# Mutating an antibody against a Bacillaceae PTS EIIA protein

The surface this antibody covered had a hydrophobic loop of isoleucines and glycines, a helix bearing phenylalanines and lysines, and a polar stretch rich in acidic residues. It belonged to a PTS EIIA type-4 domain-containing protein from Bacillaceae.

Target sequence: MINILVVTHGKMAEGIIHSAKMFTSEADNVEFLCLMEDMGQDELSDLMNEKMKGLSNEEQFLIFCDIIGGTPFKISSKFSFNNDNVSVFYGVNLPILVHAILTRDGKCLSSLTSELVEVSHDSLGLSDI

Starting antibody Fv: VH: EVQLVESGGGLVQPGRSLRLSCTASGFTFSDHDMSWVRQAPGKGLEWVAEINKEGSTTHTEYAESVKGRFTISRDDSKSIVYLQMNSLRTEDTALYYCTRAVDLLLPGVPVVVYFMDVWGKGTTVTVSS VL: DIQMTQSPSSVSASVGDRVTITCRASQSIYSLLNWYQQKPGKAPKLLIYAASYLQSGVPSRFSGSGSGTDFTLTISSLQPEDFASYFCQQDVLYPWTFGGGTKVEME

Every structure and binding outcome here was predicted, not measured. Antibody residues are marked HC (heavy chain) or LC (light chain) and numbered sequentially along each chain; residues without a prefix are the target's.

In the starting model, CDR-H3 lay against the hydrophobic loop, I67 to G70. CDR-H2 hydrogen-bonded to Q41 and D42, while the light chain covered the helix from F73 to F81.

## LC D91E

The LC D91E mutant scored about level with the starting design, which remained the running best. The longer acid in CDR-L3 kept a backbone hydrogen bond to K74 and added a salt bridge with it. Charge pairs must compete with water, which may explain the lack of benefit.

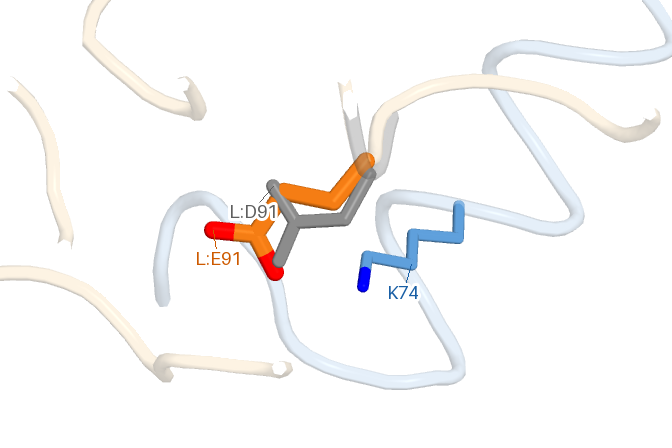
LC D91E beside K74, with the old side chain gray, the new one orange and the target's residues blue. Each close-up shows one of several predicted models, with close polar atoms joined by dashes; a bond that most other predictions lack is treated as absent in the text.

## LC D91N/L93R

Predicted affinity fell steeply with LC D91N/L93R. Previously, LC D91 had bonded to K74 and LC L93 had rested against S77, K78 and F81; now the antibody could not be placed reliably. Removing an acid and adding arginine near lysines plausibly caused repulsion, though neither mutation was tested alone.

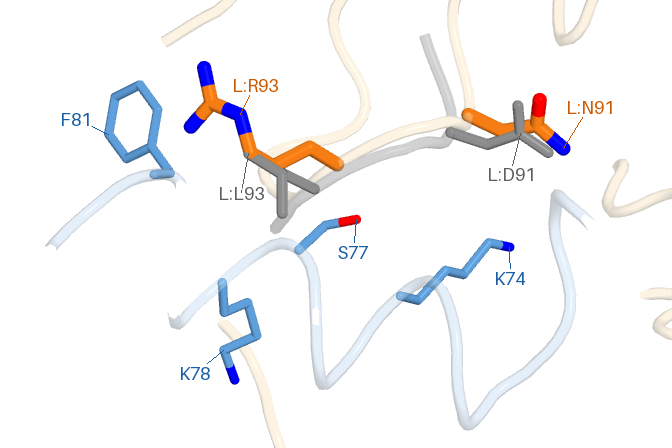
LC D91N/L93R with the target's K74, S77, K78 and F81.

## HC V112E/LC V92F

The calculation strongly disfavored HC V112E/LC V92F, and no dependable binding geometry emerged. HC V112 in CDR-H3 had nestled against I67, G69 and G70, its backbone bonded to that of I68. LC V92 had only grazed F73 and K74. Burying a charge against the hydrophobic loop could have been costly, as could fitting a bulky ring into CDR-L3.

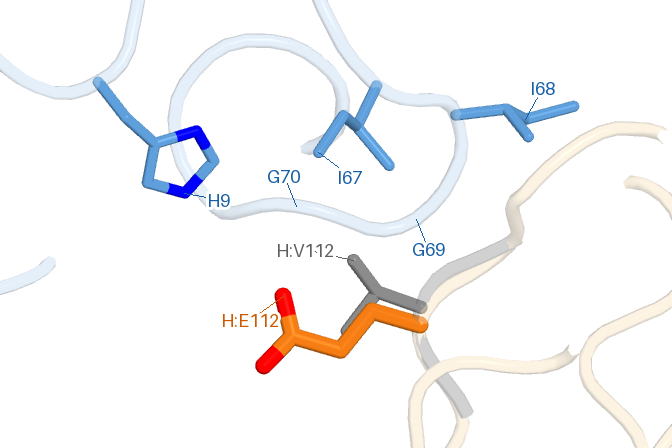
HC V112E with the target's H9 and I67 to G70 loop.

## HC G55Q

HC G55Q scored above the starting design and became the running best. The CDR-H2 glycine had only brushed D38, whereas glutamine settled against G40, and neighboring HC S56 gained a hydrogen bond to the G40 backbone. A target glycine leaves its backbone accessible, which probably gave the new side chain a surface to cover.

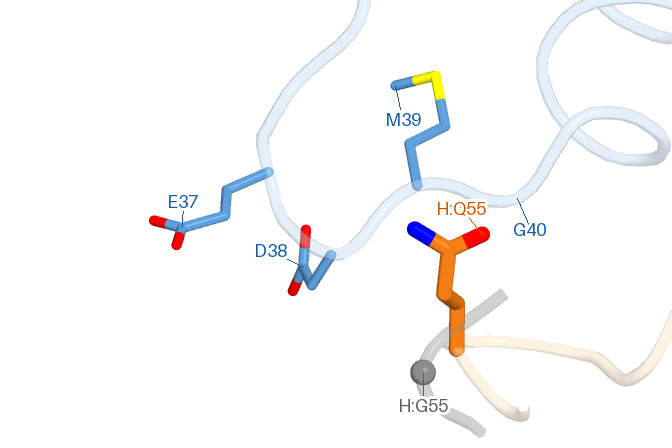
HC G55Q alongside target residues E37 to G40.

## HC N52Y

With HC N52Y, the antibody was far less likely to bind, by the model. This CDR-H2 asparagine had hydrogen-bonded to Q41, and the mutant's placement was uncertain. Tyrosine can form hydrogen bonds too, but was probably too large to reproduce this one.

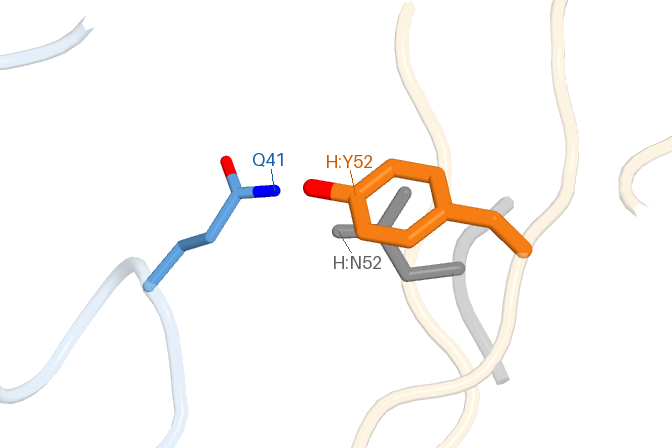
HC N52Y near the target's Q41.

## HC L104E/LC Y30I

Predicted affinity rose with HC L104E/LC Y30I, and both mutations joined the running best. In CDR-H3, HC 104 made no consistent target contact as leucine or glutamate. In CDR-L1, isoleucine lay against F73 and Y90 as tyrosine had, while HC S56 lost its bond to G40. These contacts did not explain the gain or reveal which mutation supplied it.

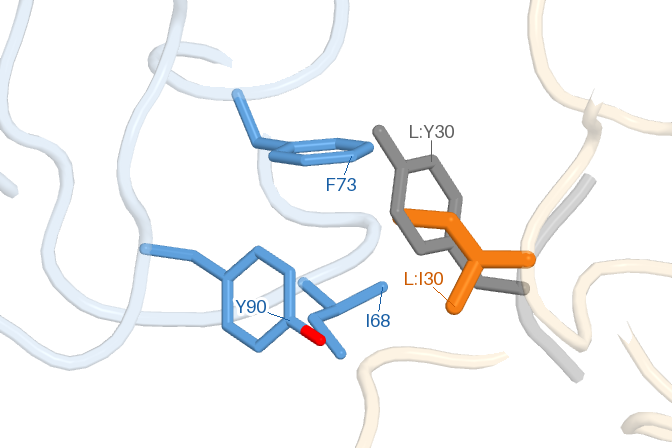
LC Y30I with the target's I68, F73 and Y90.

## LC D91G/L93F

LC D91G/L93F left predicted affinity essentially unchanged and was not kept. In the running best, LC D91 had both a backbone hydrogen bond and a salt bridge to K74; glycine gave up both. Phenylalanine preserved leucine's contacts with S77, K78 and F81.

Elsewhere, HC D103 formed a salt bridge with K74 and LC Y94 a backbone hydrogen bond to K78, while HC S56 lost its backbone bond to D38 and LC L32 left G69. Gains and losses may have cancelled.

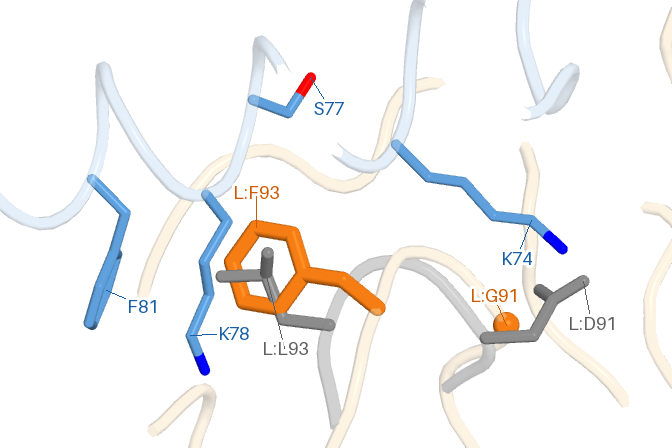
LC D91G/L93F beside the target's K74, S77, K78 and F81.

## HC T57K

The calculation was largely indifferent to HC T57K, so threonine stayed. Lysine turned a glancing CDR-H2 contact with D42 into closer packing, but formed no salt bridge despite the opposite charges.

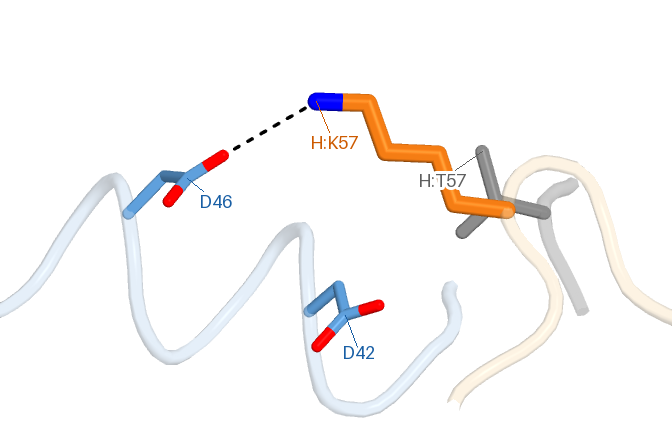
HC T57K with the target's D42 and D46.

## HC Q55M/LC L32F

HC Q55M/LC L32F scored far below the running best. Methionine extended the G40 contact to D38 and M39, and phenylalanine in CDR-L1 added F73 to leucine's partners, I68 and G69. However, LC I30 lost both F73 and Y90. The new ring may have displaced it, although losing glutamine's polar tip beside an acidic loop could also have mattered.

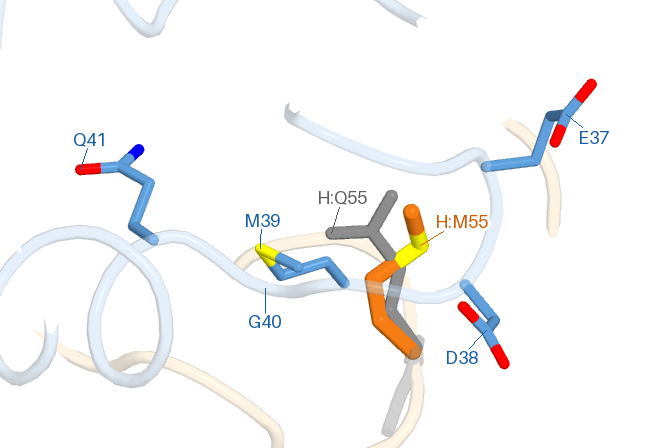
HC Q55M alongside target residues E37 to Q41.

## HC S56T/LC L93V

Predicted affinity fell with HC S56T/LC L93V. Serine had bonded to E43 and, backbone to backbone, to D38; threonine bonded only to the D38 backbone. The shorter valine lost F81 and scarcely reached S77 and K78. LC W96 gained contact with K74, but LC D91 lost its salt bridge there. Either the thinner helix packing or the lost polar contacts could account for the decline.

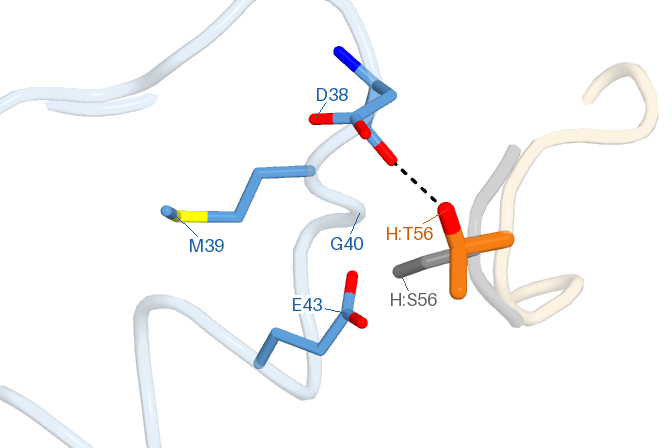
HC S56T with the target's D38, M39, G40 and E43.

## LC Q27F/D91E

The calculation favored LC Q27F/D91E, making it the running best. In CDR-L1, phenylalanine replaced glutamine against F81, while LC E91 kept the backbone bond to K74 without the salt bridge. Since LC D91E alone had been neutral, aromatic packing seemed the likelier cause, though that earlier test used a different background.

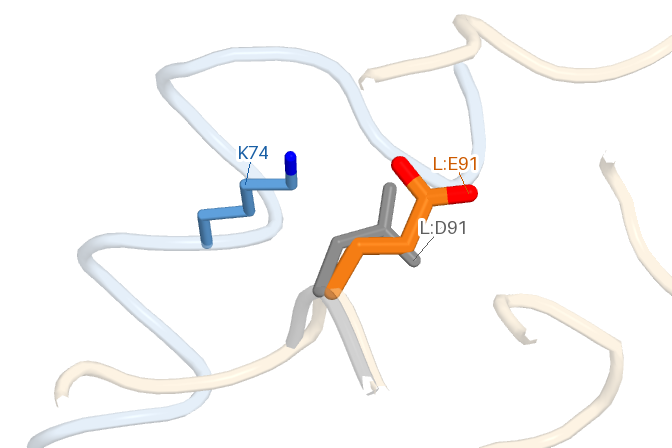
LC D91E next to the target's K74.

## HC T57K, revisited

On the updated running best, HC T57K again scored about the same and was left out. This time lysine, like threonine, merely skimmed D42. LC Y94 lost a hydrogen bond to Q41 at no evident cost.

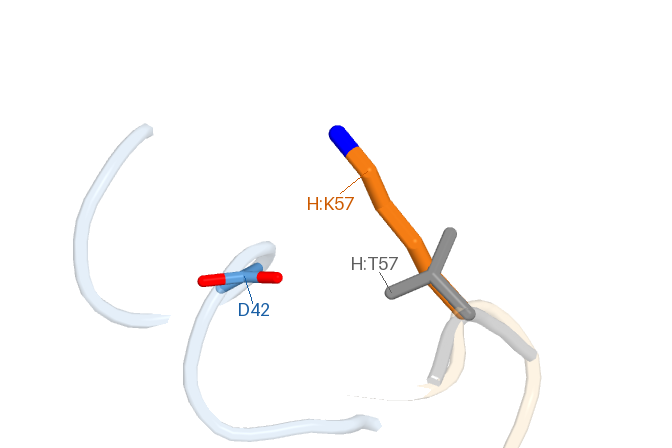
HC T57K near the target's D42.

## LC Y94Q

By the model, the LC Y94Q mutant was about as likely to bind as the running best, which stayed in place. The CDR-L3 tyrosine's hydrogen bond to Q41 gave way to a faint contact, again suggesting that this bond contributed little.

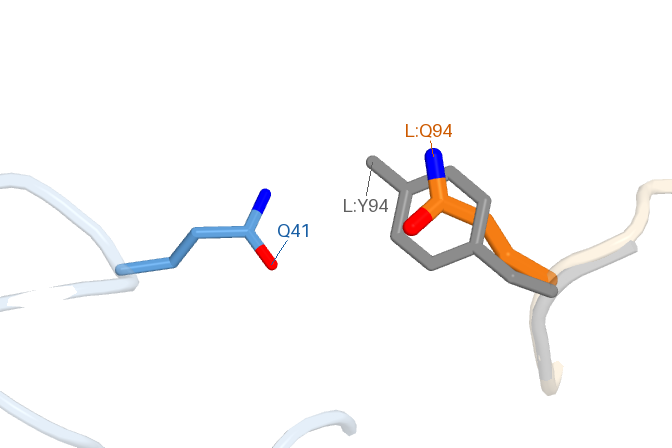
LC Y94Q beside the target's Q41.

## LC F27N/L32R

LC F27N/L32R scored below the running best. Asparagine still met F81, and arginine retained I68 but lost G69. LC I30 also left Y90, and the hydrogen bonds from LC E91 to K74 and LC Y94 to Q41 disappeared. New links from HC S56 to the D38 backbone and HC D103 to K74 did not compensate. Polar side chains probably suited these hydrophobic sites less well, though their separate effects were unresolved.

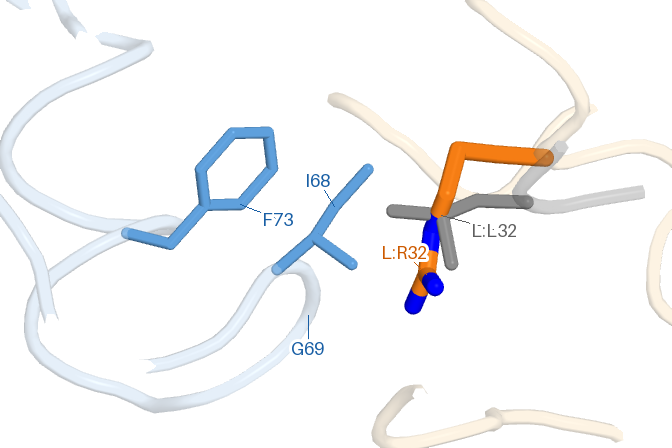
LC L32R with the target's I68, G69 and F73.

## HC S56R

Predicted affinity held steady with HC S56R, which was not adopted. Arginine kept the backbone bond to D38 and traded serine's hydrogen bond with E43 for packing against D38. Backbone bonds can survive a change of side chain, which may explain the tolerance.

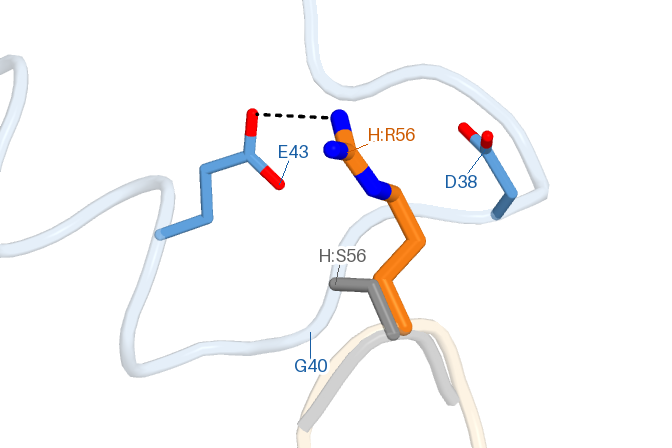
HC S56R with the target's D38, G40 and E43.

## The final design: HC G55Q/L104E and LC Q27F/Y30I/D91E

The best design overall carried HC G55Q/L104E and LC Q27F/Y30I/D91E. It scored far above the start, with a confidently predicted interface.

Final sequence: VH: EVQLVESGGGLVQPGRSLRLSCTASGFTFSDHDMSWVRQAPGKGLEWVAEINKEQSTTHTEYAESVKGRFTISRDDSKSIVYLQMNSLRTEDTALYYCTRAVDELLPGVPVVVYFMDVWGKGTTVTVSS VL: DIQMTQSPSSVSASVGDRVTITCRASFSIISLLNWYQQKPGKAPKLLIYAASYLQSGVPSRFSGSGSGTDFTLTISSLQPEDFASYFCQQEVLYPWTFGGGTKVEME

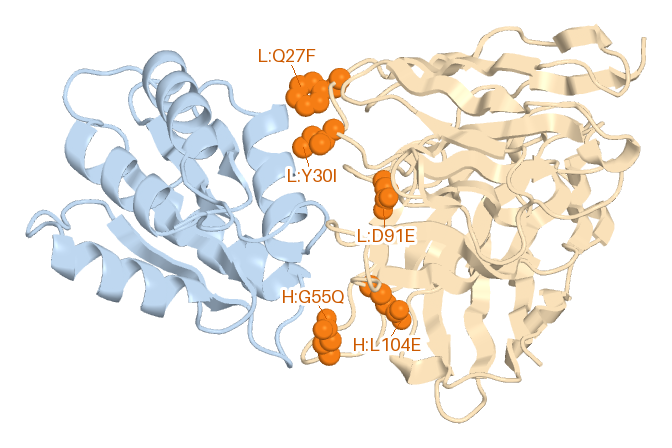
The whole final complex, with the target pale blue, the antibody pale orange and the mutated side chains as orange spheres.

## What this target wants

The predictions favored hydrophobic cover for the loop and helix. HC L105, HC V111, HC V112 and LC L32 supplied aliphatic side chains against I67 to G70, although the first two were never varied. The preferred light chain put an aromatic ring at LC 27 against F81, isoleucine at LC 30 against F73 and Y90, and leucine at LC 93, where phenylalanine also appeared tolerable.

Along the acidic stretch, the calculation favored neutral polar residues: a compact asparagine at HC 52 for Q41 and glutamine at HC 55 over G40, with the unchanged HC H59 bonding to Q41 and D42. Positive charge at HC 56 or HC 57 brought no predicted gain, and LC 91 and LC 94 accepted alternatives.

The clearest thing to avoid, by the model, was a bulky ring at HC 52. Paired mutations also cast suspicion on charge at HC 112, arginine or valine at LC 93, and phenylalanine or arginine at LC 32.